Nanobody variants against a KTSC domain-containing protein

The target, a KTSC domain-containing protein from Sphingomonadaceae (possibly a single domain of it): MIDRIGYDDDTGILSISFRDSGKYLYHEVPAVIFEAFCQALSAGTFFNERIKDRFRCVRDPERRRFGPNA

The starting binder, a nanobody (VHH) of 123 residues: EVQLVESGGGLVQPGRSLTLSCAASGFSIINKVMGWYRQAPGKQRELVAAIVGTRTKYADSVKGRFTISRDNAKNSIYLQMNSLRPEDTALYYCAIRILDRRSSSRYEWRIYWGQGTQVTVSS

This is the structural model for those sequences.
Amino acid sequence: MIDRIGYDDDTGILSISFRDSGKYLYHEVPAVIFEAFCQALSAGTFFNERIKDRFRCVRDPERRRFGPNA
Amino acid sequence: EVQLVESGGGLVQPGRSLTLSCAASGFSIINKVMGWYRQAPGKQRELVAAIVGTRTKYADSVKGRFTISRDNAKNSIYLQMNSLRPEDTALYYCAIRILDRRSSSRYEWRIYWGQGTQVTVSS
């Protein structure tokens, strides 16, 4: 489940935060792809069809540290 | 401040109908992508229906039975749920996507969620 998306049109970096899986950075993403993403009726479907495996991806090294589990 | 309040959930028998409402405040829903999601216990939250402008999308499992609509004057969206089945039992969430411009070149797109309204379909 996608929770948050960030885009920097100077660098072409698209960040996607997933509710249960963390944050991923996609490189060299054209602005037109980001604009279409903003208008997609299903963010999950758009991601799977147009983003996943289409752009170089790295996991964000700044992932949040978790405290002790409850 | 963005707030979404769902209502209209309840306990109903299979084959019956319910209408869910989601009232938005703190922003206009015009030109925003909004949707209904649902989560059953032990399952992932899934899209049920989405709307932007005149465009809509439905999950295959609800096509022909559910209808999403928008009333801009009331700043609200609705989900008409017909021919309800036990498999439709879930906590139903309203969601909206709002684009914020963080700087001249940086954009942030956030999904805001309501607290949910329970729908239980049981004989």
């Amino acid at each position: 489940m996608i929770d948050r998306i960030g885009y920097d049109d100077d660098t072409g970096i698209l960040s996607i935060s997933f509710r249960d899986s963390g944050k991923y950075l996609y490189h060299e993403v054209p602005a037109v792809i980001f604009e279409a993403f903003c208008q997609a009726l299903s963010a999950g479907t758009f991601f799977n069809e147009r983003i996943k495996d289409r752009f170089r991806c790295v996991r964000d090294p700044e992932r949040r540290r978790f405290g002790p589990n409850a | 401040e963005v707030q979404l309040v769902e209502s209209g959930g309840g306990l109903v028998q299979p084959g019956r109908s319910l209408t869910l409402s989601c009232a938005a405040s703190g922003f206009s829903i015009i030109n925003k992508v909004m949707g209904w999601y649902r989560q059953a216990p032990g399952k992932q939250r899934e899209l049920v229906a989405a709307i932007v402008g005149t465009r809509t999308k439905y999950a295959d499992s609800v096509k022909g039975r559910f209808t999403i609509s928008r009333d801009n004057a009331k700043n609200s969206i609705y989900l008409q749920m017909n021919s309800l089945r036990p498999e439709d039992t879930a906590l139903y969430y309203c969601a909206i996507r709002i684009l914020d411009r963080r700087s001249s070149s940086r954009y942030e797109w956030r999904i805001y969620w309501g607290q949910g309204t329970q729908v239980t379909v049981s004989s």

The site combines a strand with a neighbouring helix and loop. The binder's third variable loop, CDR3, pairs backbone to backbone with the target strand running from D3 to D8, which leads into the acidic D9 and D10. Residues from all three CDRs meet the target stretch from F34 to A43, and the framework touches target M1 and S42. Numbering is sequential along each chain and follows no antibody scheme.

All structures and binding outcomes here are computed rather than measured. Each design is made from the running best, initially the starting binder, and compared with it. Substitutions are always in the binder.

1. V52L lengthens a CDR2 side chain that rests against target L41. The V52L variant is predicted to bind the target better. L52 lies against target Q39 instead, while binder V33 picks up L41. The longer side chain probably lets these neighbours fit the surface more closely. This design becomes the running best.

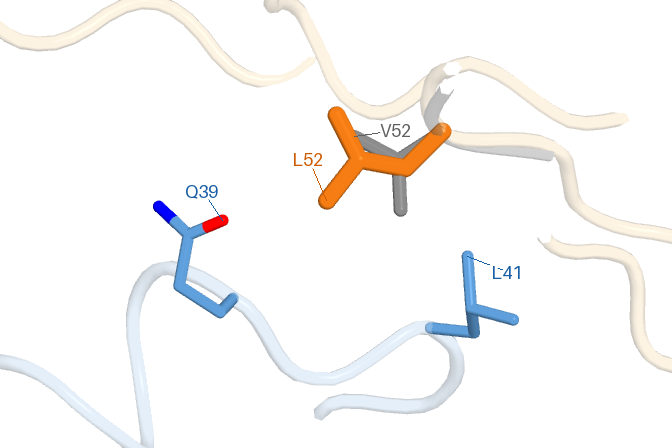
V52L beside target Q39 and L41, with the old side chain in gray, the new one in orange and target residues in blue. Dashes in these pictures mark polar contacts in a single prediction; only those that persist from model to model count as bonds in the text.

2. S105N changes a CDR3 serine that hydrogen bonds to target D8 and D10 and pairs with the backbone of D9. The predicted outcome is no real change in binding. N105 keeps the contacts with D9 and D10 but gives up the bond to D8, which therefore seems dispensable. The running best stays as it is.

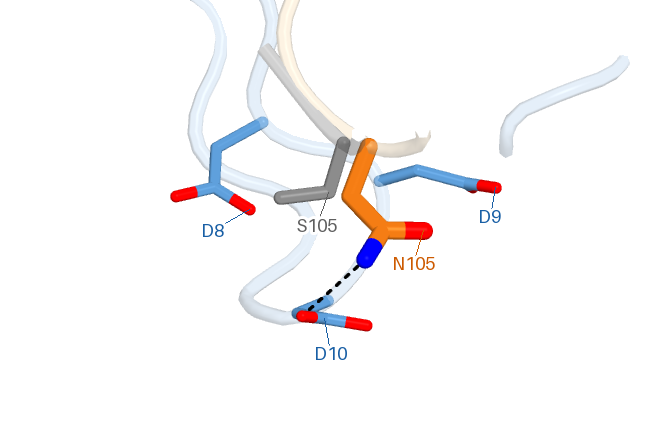
S105N with target D8, D9 and D10.

3. R106T/R110E replaces two CDR3 arginines: R106 touches target D8, and R110 lies against the similarly charged target R4. Introduced into this binder, the pair is expected to be neutral for binding. T106 touches target D8 and F66, while E110 stays against R4 and forms a salt bridge with target R65. Trading repulsion for attraction looks favorable, and the contacts do not explain why nothing is gained. Neither substitution is kept.

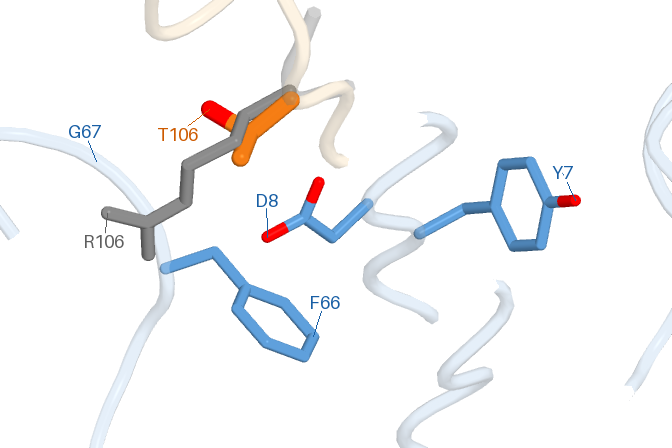
R106T with target Y7, D8, F66 and G67.

4. V33I adds a methyl group to a CDR1 residue in contact with target L41. With this substitution, predicted affinity for the target stays put. I33 reaches both Q39 and L41, and binder R97 gains a hydrogen bond to the L41 backbone, but binder L52 loses Q39. The packing seems merely to be redistributed, and V33 is retained.

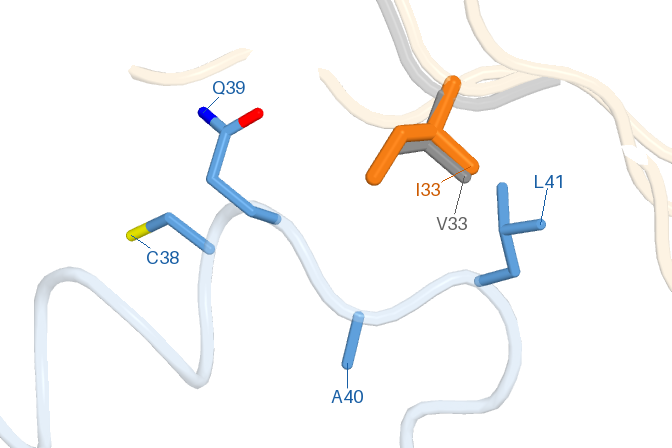
V33I with target C38, Q39, A40 and L41.

5. W109A removes a large CDR3 side chain that touches target I5 and F34, at a position whose backbone pairs with I5. Applied to this binder, W109A is predicted to be highly beneficial for binding. A109 keeps only the backbone pairing. Elsewhere, binder R97 gains a hydrogen bond to the backbone of target C38, and binder R106 a salt bridge with target D8. The tryptophan may have kept the loop from settling against the target: a side chain can make contacts and still be too large for its place. W109A joins V52L in the running best.

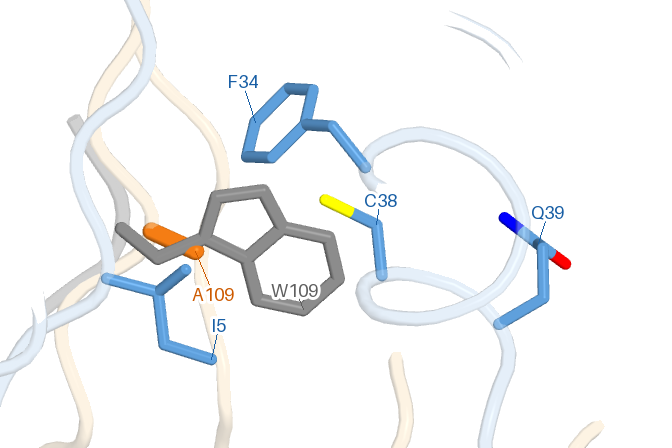
W109A with target I5, F34, C38 and Q39.

6. R97L/I111L alters both ends of CDR3. R97 hydrogen bonds to the backbone of target C38 and A40, while I111 touches target I2 and D3 and pairs with the D3 backbone. With these substitutions, modelled binding is essentially unaffected. L97 rests on C38, L111 keeps the backbone pairing, and binder R106 loses its salt bridge. Nonpolar contact may make up for the lost hydrogen bonds, though neither substitution is tested alone. The pair is set aside.

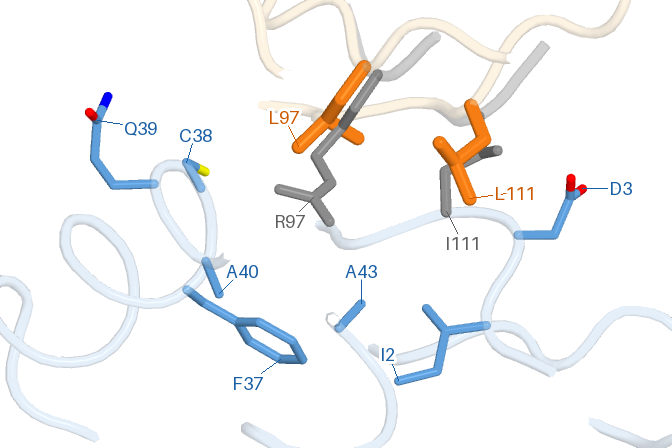
R97L/I111L with target I2, D3, C38, A40 and neighbouring residues.

7. R55V/Y107N shortens two side chains. R55, in CDR2, hydrogen bonds to the backbone of target Q39 and lies on L41; Y107, in CDR3, pairs with the backbone of target Y7 and touches F34. The variant is predicted to bind the target far worse. V55 still meets L41 but cannot make the hydrogen bond, N107 keeps both partners, and binder S105 loses some contact with target D8 and D10. The missing bond to Q39, the loss of an aromatic ring beside F34, or both could be responsible. The running best stands.

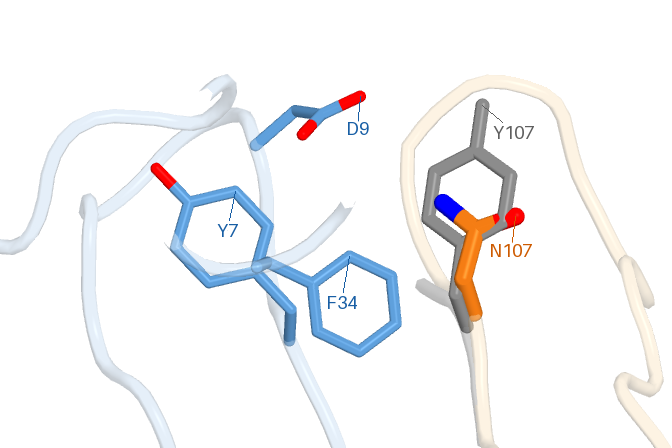
Y107N with target Y7, D9 and F34.

8. I111D puts an acid in place of the isoleucine that touches target I2 and pairs with D3. The computed outcome is no real change in binding. D111 only grazes those residues and loses the backbone pairing, while binder V33 and R97 gain packing against target Q39 and C38, respectively. Those gains may compensate, or this end of the paired strand may contribute little. The substitution is not carried forward.

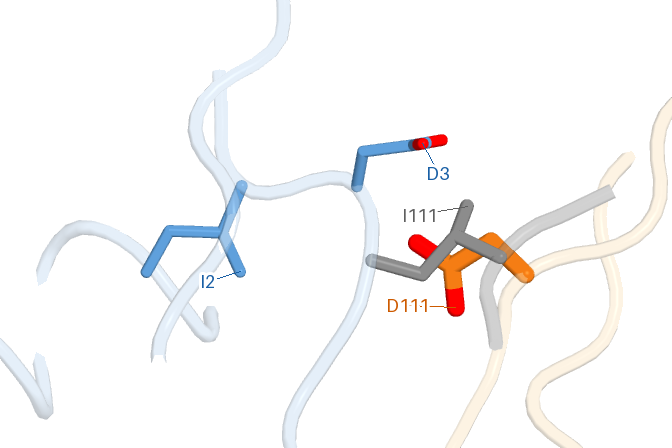
I111D with target I2 and D3.

9. R106T, now on its own, removes an arginine that forms a salt bridge with target D8 in the running best. Introduced into this binder, it is a neutral change for predicted binding. T106 still touches D8, though both the salt bridge and the hydrogen bond from binder S105 to D8 disappear. The charge pair apparently adds little, as is common where water competes for charged groups. R106 stays.

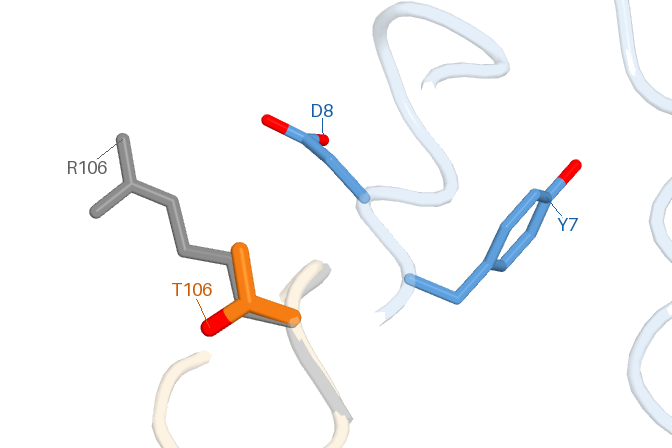
R106T with target Y7 and D8.

10. E108Y replaces the CDR3 glutamate that forms a salt bridge with target R4. With tyrosine here, affinity for the target is expected to fall sharply. Y108 lies against target G6, the salt bridge is gone, and binder S105 loses its bond to target D8. Since that last loss is tolerated in other designs, the likelier cause is the missing negative charge beside R4, perhaps compounded by the bulk of the ring. E108 is retained.

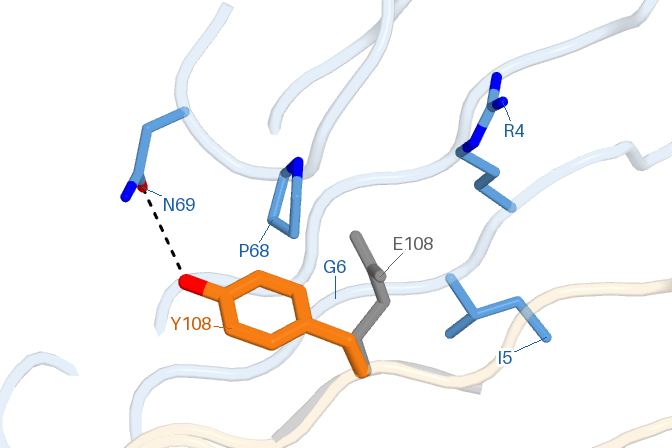
E108Y with target R4, I5, G6, P68 and N69.

11. L99E/S105A changes a CDR3 leucine that touches target F34, along with the serine that hydrogen bonds to target D8 and D10. Applied to this binder, the pair is predicted to be strongly detrimental to binding. E99 finds no lasting partner, and A105 keeps its backbone pairing with target D9 but loses the side-chain hydrogen bonds. Binder L52 also leaves target Q39. Placing a charge by a hydrophobic patch and removing the hydroxyl could each be costly, and this design cannot separate them. Neither is kept.

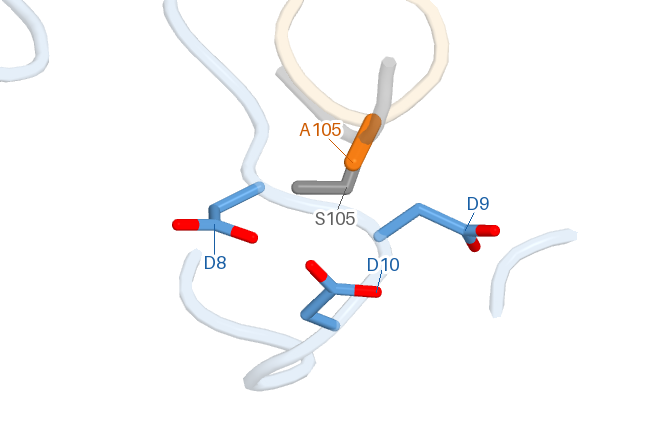
S105A with target D8, D9 and D10.

12. L99N exchanges the same leucine, next to target F34, for a polar residue of similar size. In this case, predicted binding suffers. N99 makes no consistent contact with the target, and binder S105 loses its bond to target D8. An uncharged replacement thus loses F34 just as the charged one does, which suggests that position 99 needs hydrophobic character. The running best is unchanged.

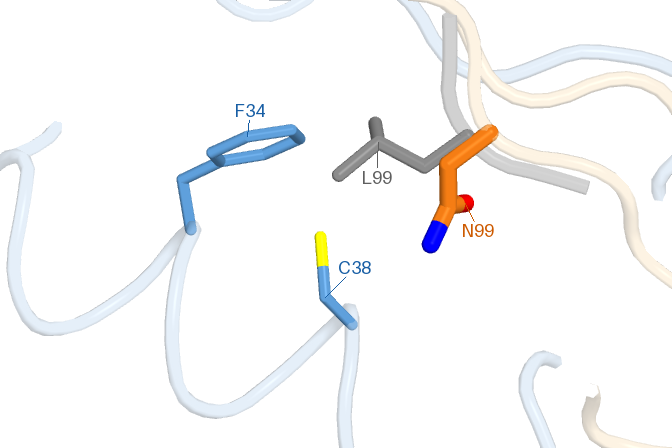
L99N with target F34 and C38.

13. S105D replaces the serine that hydrogen bonds along target D8, D9 and D10. The S105D variant binds the target worse in the prediction. D105 preserves the backbone pairing but loses the side-chain hydrogen bonds and brings a negative charge close to D9 and D10. Asparagine has nearly the same shape and is tolerated here, so repulsion is the likely cause. S105 stays.

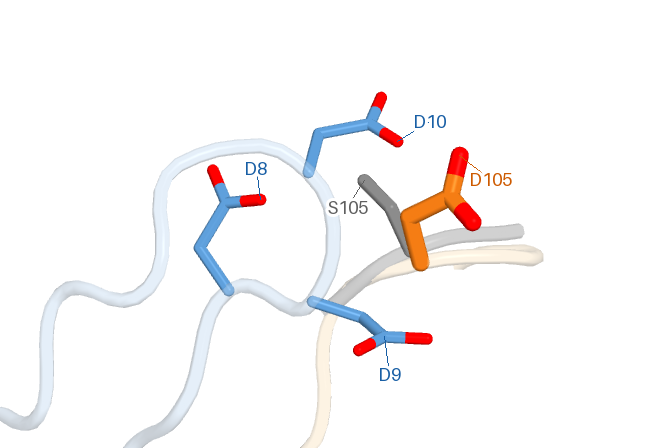
S105D with target D8, D9 and D10.

14. R102L/I111Y changes a CDR3 arginine with no stable target contact, together with the isoleucine beside target I2 and D3. The predicted outcome is a gain in binding. L102 likewise has no regular partner. Y111 keeps the backbone pairing and packing with D3, gives up I2 and reaches target A43, while binder R106 loses its salt bridge. The ring may help by spanning the target's strand and helix, but an indirect effect of R102L cannot be excluded. Both substitutions enter the running best.

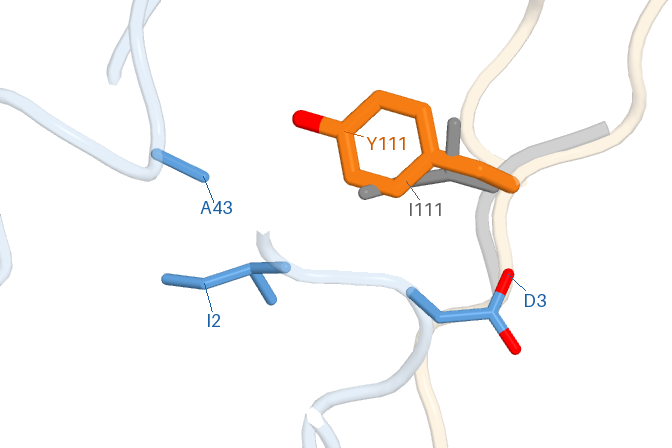
I111Y with target I2, D3 and A43.

15. V33Y/R97W places aromatic rings where V33 touches target L41 and R97 hydrogen bonds to the backbone of target C38 and A40. Introduced into this binder, the pair is a large setback for predicted binding. Y33 adds a hydrogen bond to the L41 backbone, but W97 lies on target R4 and I5 instead of bonding to C38 and A40. Binder R45, L47 and A50 lose their packing against target M1, S42 and L41, respectively, suggesting that the added bulk shifts the whole nanobody. The design is set aside.

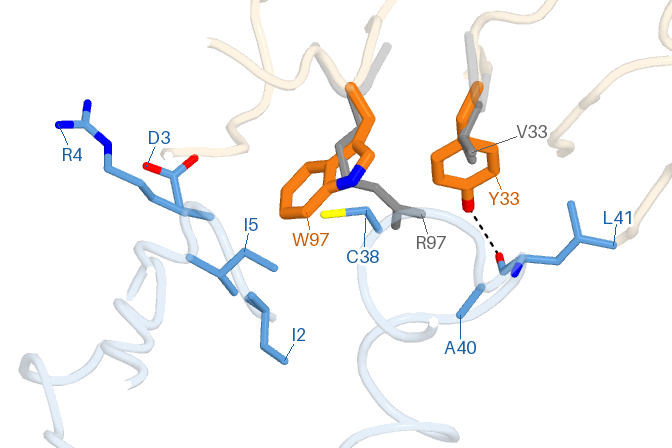
V33Y/R97W with target R4, I5, C38, A40, L41 and neighbouring residues.

16. V33Y/R97V repeats the tyrosine beside target L41, this time with a small residue replacing the arginine that bonds to target C38 and A40. With this pair, affinity is expected to decrease greatly. Y33 touches A40 and bonds to the L41 backbone, while V97 has no persistent contact. Binder L99 loses target C38, and binder Y111 loses target A43. V33Y, shared with the previous design, is a plausible cause, but it is never tested alone, and valine and tryptophan may both fit position 97 poorly. The running best holds.

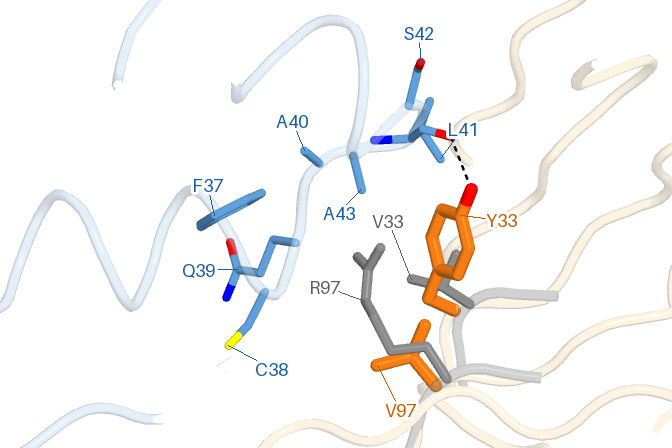
V33Y/R97V with the target stretch from F37 to A43.

17. L52W enlarges the CDR2 residue lying against target Q39. Applied to this binder, it is predicted to be very detrimental to binding. W52 still touches Q39, but binder R55 loses its hydrogen bond to the Q39 backbone, and binder L99 loses target C38. The large ring probably disturbs a fit that leucine allows. L52 is retained.

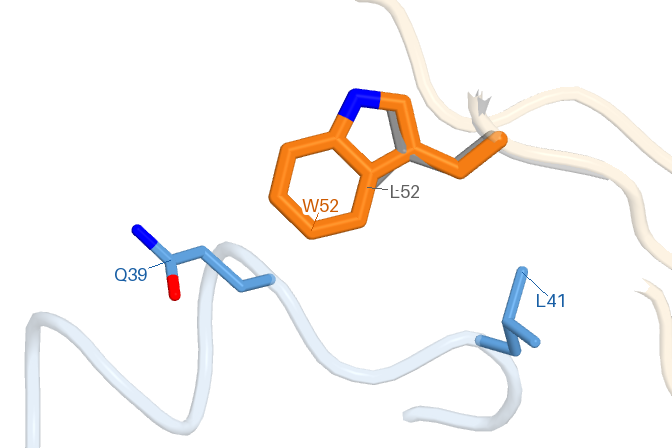
L52W with target Q39 and L41.

The best design overall is design 14, which carries V52L/R102L/W109A/I111Y. It is predicted to bind far better than the starting binder, and its interface is modelled with confidence.

Its sequence: EVQLVESGGGLVQPGRSLTLSCAASGFSIINKVMGWYRQAPGKQRELVAAILGTRTKYADSVKGRFTISRDNAKNSIYLQMNSLRPEDTALYYCAIRILDRLSSSRYEARYYWGQGTQVTVSS

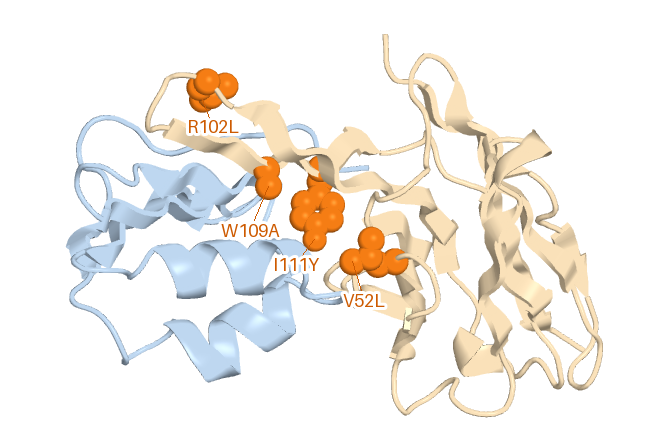
The final complex, with the target in pale blue, the binder in pale orange and the side chains that differ from the start as orange spheres.

Against this target, the predictions favor a CDR3 whose backbone pairs with target D9, Y7, I5 and D3 through binder positions 105, 107, 109 and 111. Along that stretch they favor an uncharged polar residue at 105, glutamate at 108 facing target R4, and alanine far above tryptophan at 109. Position 106 tolerates threonine. Position 111 accepts varied side chains, with tyrosine favored in combination with L102.

At the target's helix and loop, the predictions favor a hydrophobic binder residue at 99 against target F34, leucine at 52 beside Q39, and valine or isoleucine at 33 on L41. Binder R55 and Y107 are best kept, although their contributions are not separated. Binder R97 bonds to the target backbone, and leucine appears an acceptable alternative. The changes to avoid, on these predictions, are an acid at 105, a polar residue at 99, tyrosine in place of the charge at 108, tryptophan at 52 or 109, and tyrosine at 33 combined with tryptophan or valine at 97.